Target, Mini-circle protein from Actinomycetes: MRGPGAELAARSVEPSTLSLLGLVRHLADVERRWFRQVLAGQDAPPRFSSAVNPDGDFDGATPEAAEEAWQVWRDEVAFADQFASEAPDLDVSGHDDWRGEVSLRWVLVHLVEEYARHNGHADLLRERIDGAIGV

Starting binder: MSKSREEMKELFEKLKKMLQSGNYNEEELKTILRKLMSQPDFPELYEEFFEEILDLLKSADIEIVYKFFIMAKKQLRRILQFPSDLEDLE

Backbone model:
């Protein structure tokens, strides 16, 4: 299977279940948690992980799920970008059941951290995929 | 020593001075942020300067924090764009 979904779903660093598509699904749930659920106060459970399957973001990252994963990530990013652009300041706050009260500043800094960490993972995964193809 | 590491250090120190003084304009900030995020080794260099970057963002104005947030997502999108096995760009 050689479509874009197959490459995105590849687990190129075995025995890890880490894949590029899994990272997309994970980051979509991270955006959704902090912006839609915590800051905006919506009833917005994760789209890919759950209490029954906490690793559902990576476990469900099959080639057939690629279009959904991309669309969900884009939707959550658009919500987050709009929320941040419309906020009056960085002190706007929300409530997280685990962390308590958090500010928009904290959320933005946390997401910069999340993306930087996972962009490093994505670079490694891509190098394994492209290096194997171009060697 | 890597040239990318030396350039990253110089860019970070310049950014730090700009933020501490408040003496900067939007174009200067955009230029430095773009250069930082475009470093070939950014993920590894980001980990090396991680605490300093976070400390700066904890007190930076909304424009700076937001630009880092947006640039991080743009970088992920670039990483995830695979060339097709069948090239369709033409």
């Amino acid at each position: 299977m050689r479509g874009p979904g197959a490459e995105l779903a590849a687990r190129s660093v075995e025995p890890s279940t880490l894949s590029l598509l899994g990272l997309v699904r994970h980051l979509a749930d991270v955006e959704r948690r902090w912006f839609r659920q915590v800051l905006a106060g919506q009833d917005a459970p994760p789209r890919f992980s759950s209490a029954v399957n906490p690793d559902g973001d990576f476990d469900g990252a099959t080639p057939e799920a690629a279009e959904e994963a991309w669309q969900v990530w884009r939707d959550e990013v658009a919500f987050a970008d709009q929320f941040a652009s419309e906020a009056p300041d960085l002190d706007v706050s929300g409530h997280d059941d685990w962390r308590g009260e958090v500010s928009l500043r904290w959320v933005l800094v946390h997401l910069v951290e999340e993306y930087a960490r996972h962009n490093g993972h994505a670079d490694l995964l891509r190098e394994r995929i492209d290096g194997a193809i171009g060697v | 020593m890597s040239k990318s590491r030396e350039e990253m250090k110089e860019l970070f120190e310049k950014l730090k001075k700009m933020l501490q003084s408040g003496n900067y304009n939007e174009e200067e900030l955009k230029t430095i942020l773009r250069k930082l995020m475009s470093q070939p080794d950014f993920p590894e260099l980001y980990e090396e300067f991680f605490e300093e970057i976070l400390d700066l963002l904890k007190s930076a104005d909304i424009e700076i924090v937001y630009k880092f947030f947006i640039m991080a997502k743009k970088q992920l999108r670039r990483i995830l764009q695979f060339p097709s096995d069948l090239e369709d760009l033409e």

All structures and binding changes described here were computational predictions, not experimental observations.

## Variant 1: V65W/F69V/K73S

V65W/F69V/K73S underperformed the starting binder, the first template, in silico. In the template's fourth helix, Val65 had touched target Leu108, Phe69 had rested against target Phe35, Leu108 and Leu111, and Lys73 had formed salt bridges with target Glu31 and Asp81. The variant could not be placed reliably, so its contacts were unknown. Losing a positive charge beside two acids was a plausible cost, but no single replacement could be blamed.

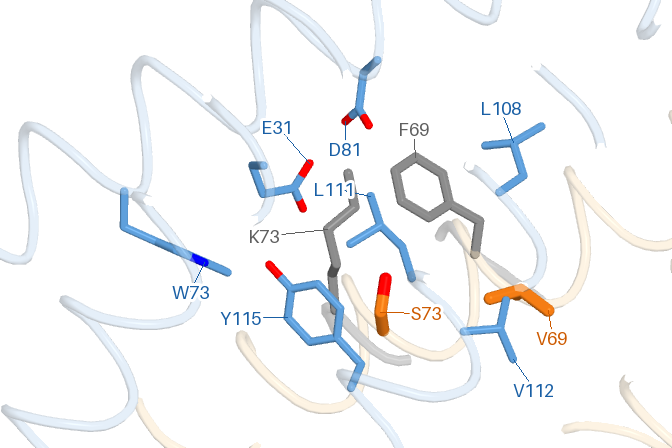
F69V and K73S, laid onto the earlier pose near target Glu31, Asp81, Leu108 and Leu111, with old side chains gray, new ones orange and target residues blue. Throughout, dashed lines are the polar contacts of just the one model drawn; the discussion ignores those that don't recur across predictions.

## Variant 2: I79L

I79L left computed binding about level, and the template stood. Like isoleucine, leucine at this fourth-helix position lay against target Asn119, Ala122 and Asp123 and kept a backbone hydrogen bond to target Arg126. It lost packing against that arginine, while binder Leu76 reached target Leu27. The site appeared to accept either aliphatic shape.

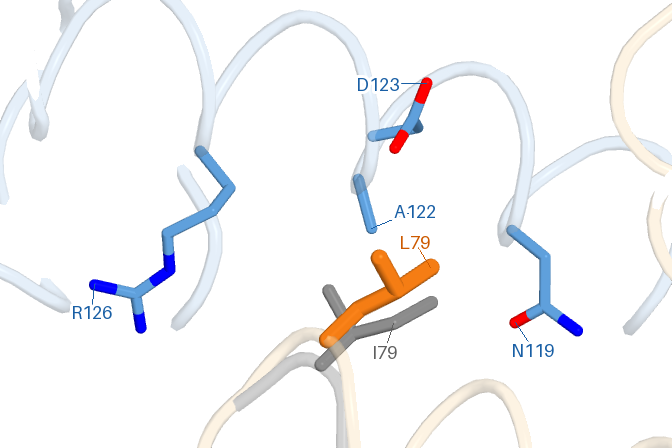
I79L beside target Asn119, Ala122, Asp123 and Arg126.

## Variant 3: L19I/D41G/K73R

With L19I/D41G/K73R, computed binding went up, and this variant became the template. Binder positions 19 and 41, in the first and third helices, had no lasting target contact before or after. Binder Arg73 kept lysine's salt bridges to target Glu31 and Asp81 and its packing against target Val77 and Tyr115, and added target Trp73. Nearby, binder Tyr66 gained a hydrogen bond to target Asp81.

Arginine's flat, charged end can pair with acids while lying against aromatic rings. That made K73R the likeliest contributor, although it was not tested alone.

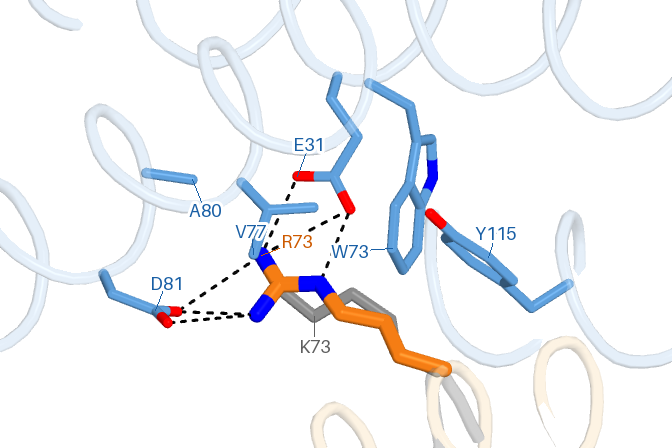
K73R among target Glu31, Trp73, Val77, Asp81 and Tyr115.

## Variant 4: A72V/Q75N/L80V

A72V/Q75N/L80V, all in the fourth helix, roughly matched the template in silico and was not kept. Binder Val72 added target Val112 to alanine's contacts with target Tyr115 and Asn119, whereas the shortened Asn75 only grazed Asn119. Binder Val80 traded target Leu8 for Val24 while staying against Leu20 and Trp70. Gains and losses may have cancelled.

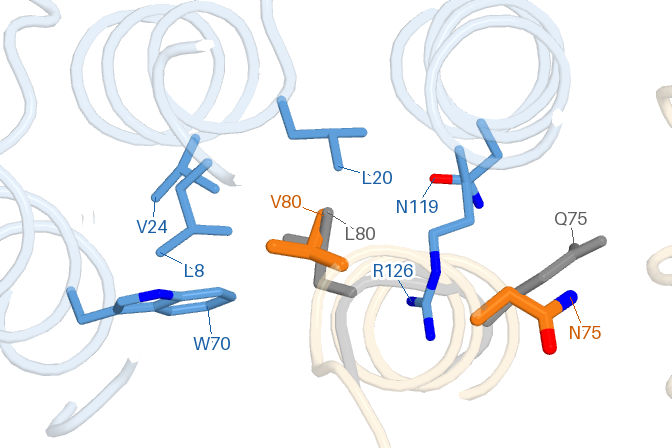
L80V and Q75N with target Leu8, Leu20, Val24, Trp70 and Asn119.

## Variant 5: F50I/L57Q

Computed binding was essentially unchanged by F50I/L57Q, so the template remained. In the binder's third helix, Phe50 had covered target Val112, Glu113 and Ala116, but Ile50 met only target Val109. In the following loop, Gln57 lost leucine's contact with target Val112, and binder positions 57, 58 and 60 lost their backbone hydrogen bonds to target Arg105. New packing by binder Phe42 and Pro43 around target Ala116 may have compensated.

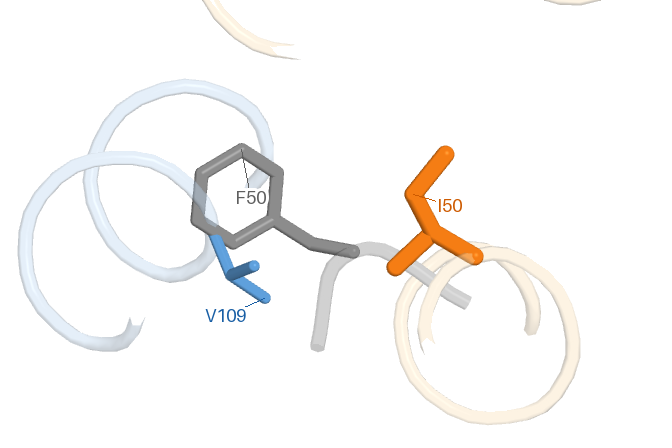
F50I near target Val109, with the old binder laid onto the new pose.

## Variant 6: A60G/F68M

A60G/F68M outperformed the template in silico by a wide margin and replaced it. In the binder's loop, Gly60 gave up alanine's backbone hydrogen bond to target Arg105. In its fourth helix, Met68 settled against target Val112, which phenylalanine had only brushed. The binder shifted, bringing its Phe42 onto target Ala116 and its Tyr46 onto target Val109, with a hydrogen bond to that valine's backbone.

A more flexible loop and a more adaptable hydrophobic side chain may have allowed the third helix to seat more favorably. The two contributions were not separated.

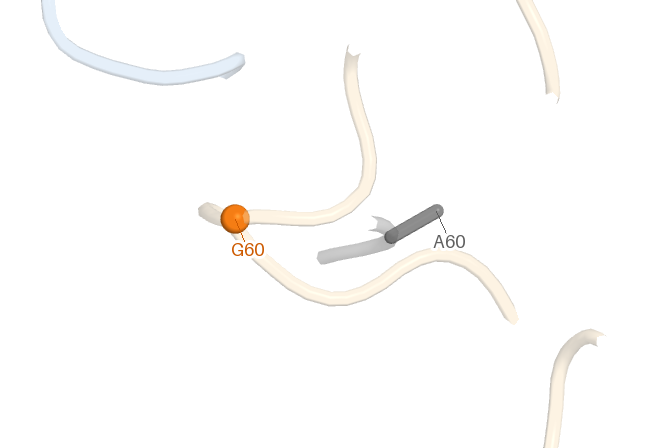
A60G, with the old binder laid onto the new pose and no target residue near enough to draw.

## Variant 7: L54N/E90F

Computed binding went down sharply with L54N/E90F. Binder Leu54, in the third helix, had packed against target Arg105, Trp106 and Val109, whereas Asn54 scarcely reached Val109. Neighboring binder Ile53 also lost that valine. The binder's last residue made no stable contact as either Glu90 or Phe90, so a short polar amide on a largely hydrophobic patch was the more probable cause.

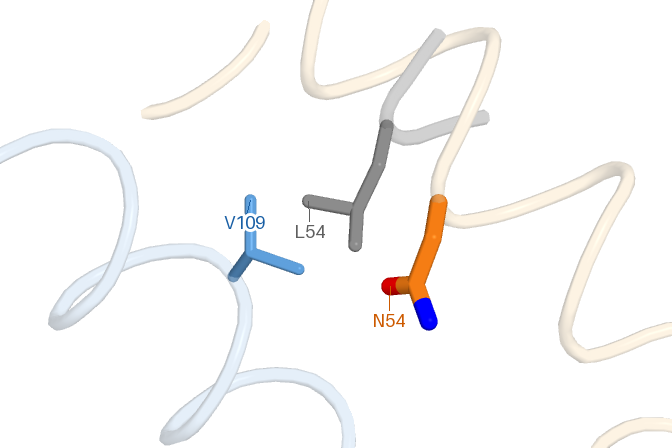
L54N near target Val109, with the old binder laid onto the new pose.

## Variant 8: I53V/L57I

I53V/L57I underperformed the template in silico. Binder Val53 still touched target Val109, and Ile57 kept the backbone hydrogen bond to target Arg105 but lost leucine's packing against it. Binder Glu47 lost its salt bridge to target Arg117, and binder Ser59 its contact with target Asp89. Even these conservative changes in length and branching may have loosened the fit where the third helix meets the loop.

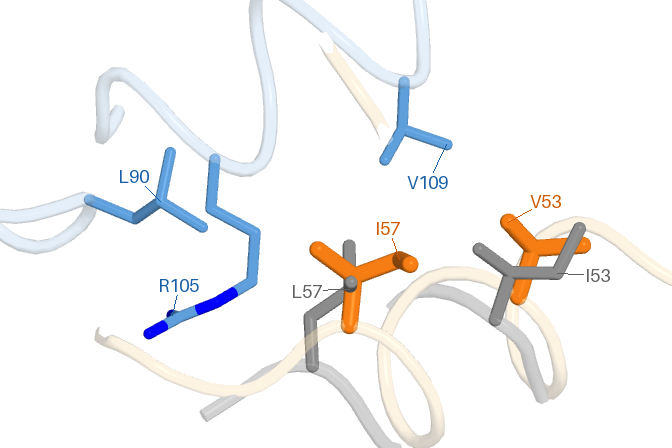
L57I and I53V beside target Leu90, Arg105 and Val109.

## Variant 9: A72V

A72V alone sent computed binding far down. Valine retained alanine's packing against target Tyr115 and backbone hydrogen bond to target Asn119, and added target Val112. The salt bridge from binder Glu47 to target Arg117 disappeared, but the contacts did not readily explain so large a drop.

The same replacement had been tolerated in variant 4, with different partners and before the pose shifted. The newer pose may have left less room for a branched side chain, or those partners may have masked the cost.

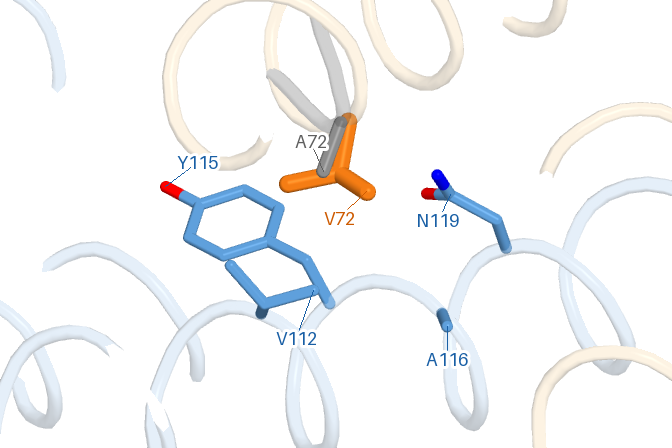
A72V among target Val112, Tyr115, Ala116 and Asn119.

## Variant 10: M68R

M68R greatly underperformed the template in silico. Binder Met68 had lain against target Val112, and with arginine no dependable binding arrangement emerged. A charge beside this nonpolar surface was probably costly, because it would shed water without an evident partner such as the acids around binder Arg73.

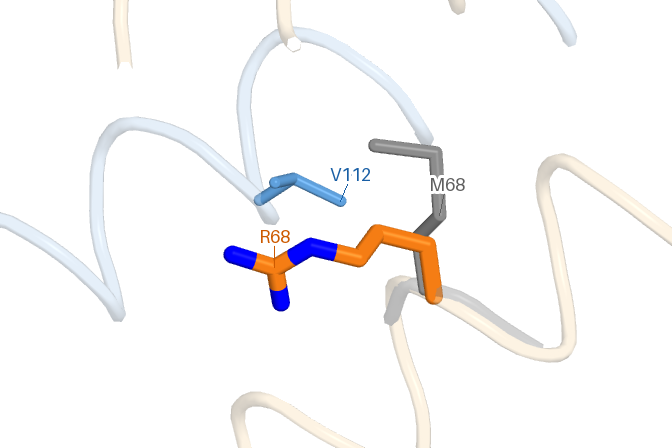
M68R beside target Val112.

## Variant 11: Y46F/L57Q

For Y46F/L57Q, computed binding went down steeply. Binder Phe46 preserved the ring's contacts with target Val109, Val112 and Glu113 but, lacking the hydroxyl, lost the hydrogen bond to the Val109 backbone. Binder Gln57 lost the backbone hydrogen bond to target Arg105 and only skimmed that residue, and binder Ser59 lost its backbone pairing with target Leu90. Either replacement could have been responsible, since L57Q had been tolerated only in a different combination on an earlier template.

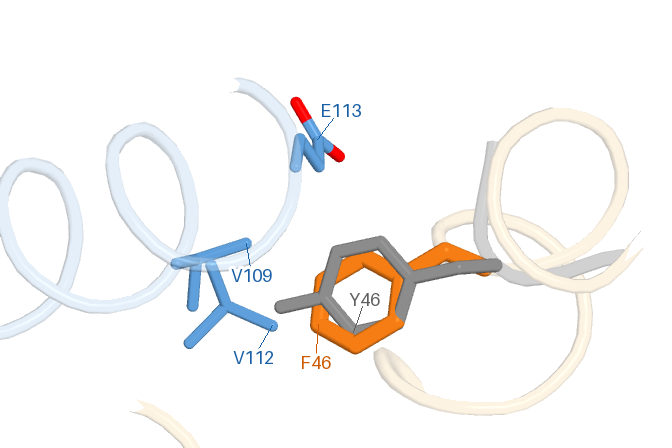
Y46F against target Val109, Val112 and Glu113.

## Variant 12: S59Y/I79R

S59Y/I79R brought computed binding down. In the binder's loop, Tyr59 lost serine's contact with target Asp89 and its backbone hydrogen bond with target Leu90. Binder Arg79 kept isoleucine's contacts, adding a salt bridge to target Asp123 and a hydrogen bond to the backbone of target Asn119, although binder Gln75 lost its own hydrogen bond to Asn119. The disturbed loop may have outweighed the new polar contacts, but arginine's separate effect remained unknown.

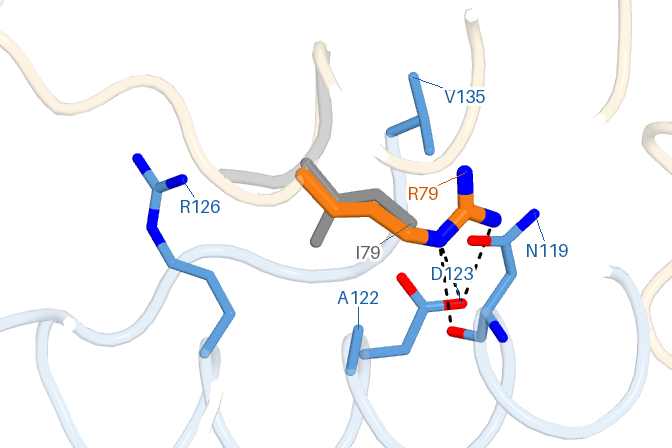
I79R with target Asn119, Ala122, Asp123 and Arg126.

## Variant 13: M68N/F69Y

In silico, M68N/F69Y underperformed the template severely. Binder Asn68 hardly reached target Val112. Binder Tyr69 gained a hydrogen bond to target Glu31 but lost phenylalanine's packing against target Phe35 and Tyr115. The pose moved, undoing the contacts that binder Phe42 and Tyr46 had acquired in variant 6. Added polarity in this hydrophobic stretch of the fourth helix seemed to unsettle the third helix too.

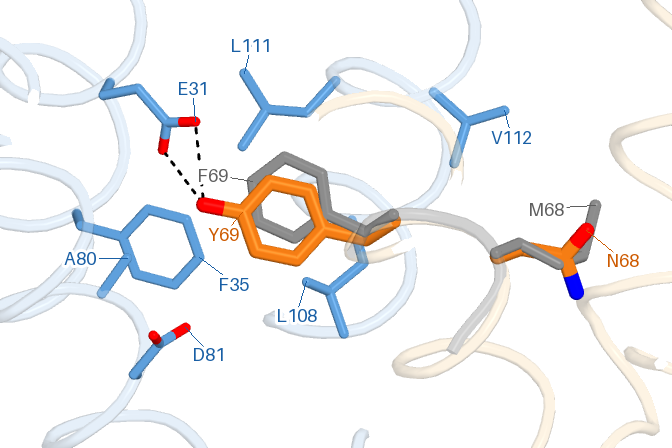
F69Y and M68N near target Glu31, Phe35, Leu108, Leu111 and Val112.

## Variant 14: F69L

F69L outperformed the template in silico and was carried forward. Binder Leu69 held on to target Phe35, Leu111 and Tyr115 while dropping phenylalanine's contacts with target Glu31 and Leu108. Binder Tyr66 gained a hydrogen bond to the backbone of target Asp81. Leucine may have fitted the hydrophobic pocket without crowding the acid at its edge. The still smaller valine in variant 1 could not be judged apart from its companions.

Among other losses, the salt bridge from binder Glu47 to target Arg117 vanished here too, suggesting that its absence alone did not explain earlier declines.

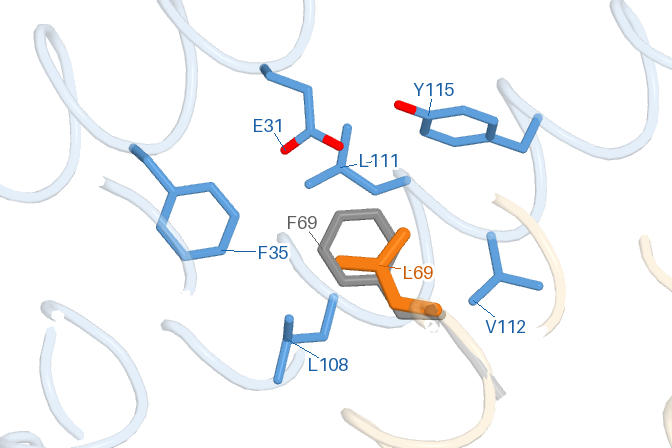
F69L among target Glu31, Phe35, Leu108, Leu111 and Tyr115.

## Variant 15: P43K/R77Y/D88E

Computed binding went far down with P43K/R77Y/D88E. Binder Pro43, early in the third helix, had rested on target Ala116 and Arg117, whereas Lys43 made no lasting contact. Binder Tyr77 kept target Trp70 but lost target Trp73, and binder Glu88 lost aspartate's faint contact with target Arg2. The pose shifted, and binder Tyr46 lost its hydrogen bond to target Val109. Lysine near a target arginine may have been unfavorable, though its effect was not isolated.

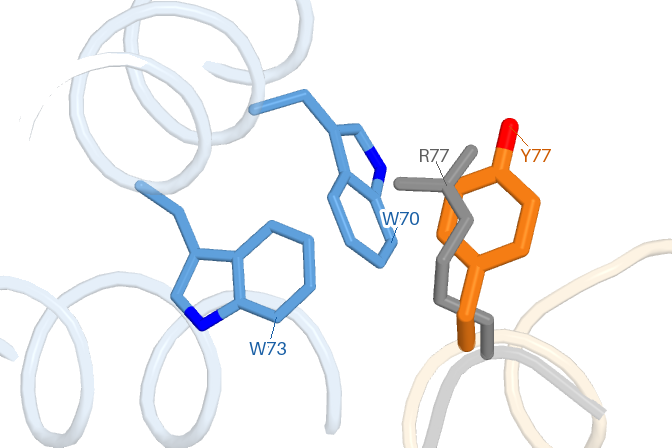
R77Y beside target Trp70 and Trp73.

## Variant 16: P40F/A72L

P40F/A72L underperformed the template in silico by a large margin. Binder loop position 40 moved from target Val135 to target His121 and Leu124, and binder Leu72 added target Val112 and Ala116 to alanine's contacts. The binder repositioned, its Phe42 and Pro43 leaving target Ala116 as its Met37 and Phe50 arrived there. Bulk at position 72 may have forced the move, consistent with variant 9, although Phe40 could also have contributed.

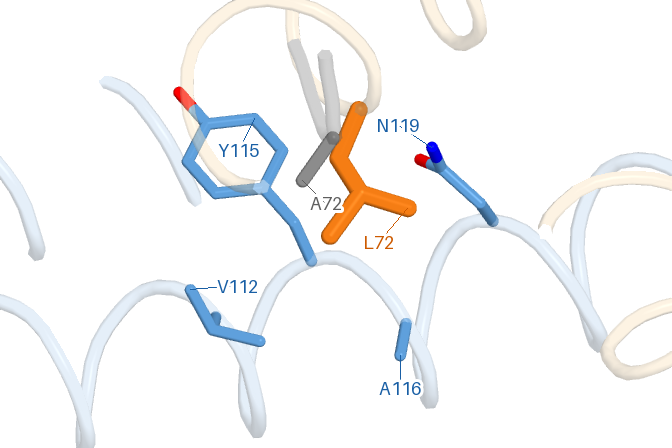
A72L among target Val112, Tyr115, Ala116 and Asn119.

## Final design and target preferences

Variant 14 was the best design overall. It carried L19I/D41G/A60G/F68M/F69L/K73R and far outperformed the starting binder in silico, with a confidently predicted interface.

Final binder: MSKSREEMKELFEKLKKMIQSGNYNEEELKTILRKLMSQPGFPELYEEFFEEILDLLKSGDIEIVYKMLIMARKQLRRILQFPSDLEDLE

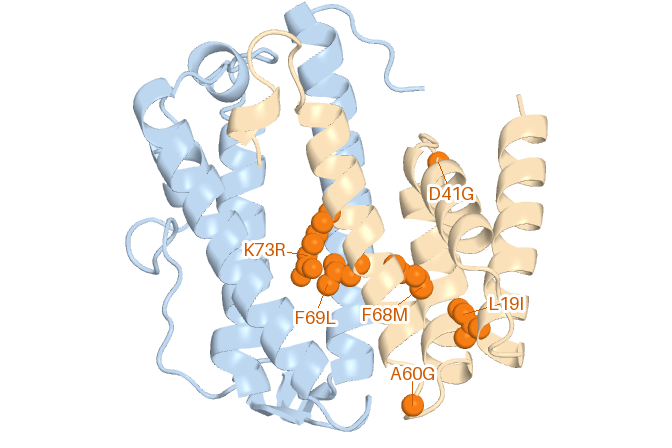
The whole final complex, with the target pale blue, the binder pale orange and side chains that differ from the start as orange spheres.

The predictions favored two binder helices with closely fitted hydrophobic side chains and a few well-placed polar groups. On the fourth helix, they preferred leucine at 69 against target Phe35, Leu111 and Tyr115, the only gain traced to a single replacement, and a small alanine at 72. Arginine at 73, bridging target Glu31 and Asp81, and uncharged methionine at 68 each arrived in a favorable combination, although Met68 had no steady contact in the final model. Binder Tyr66 hydrogen-bonded to target Asp81, and binder position 79 accepted isoleucine or leucine.

On the third helix, the favored design kept Pro43 against target Ala116, Tyr46 bonded to the backbone of target Val109, and hydrophobic Phe50, Ile53 and Leu54 around that valine. In the connecting loop, binder Leu57 and Ser59 made backbone hydrogen bonds to target Arg105 and Leu90, next to the binder's flexible Gly60.

The predictions most directly disfavored arginine at binder position 68 and, in the later pose, valine at 72. Combined replacements also argued against polar residues at 54 and 68, bulk at 59 and 72, and removing the Tyr46 hydroxyl. Extra contacts at one position did not reliably raise computed binding, especially when contacts elsewhere were lost.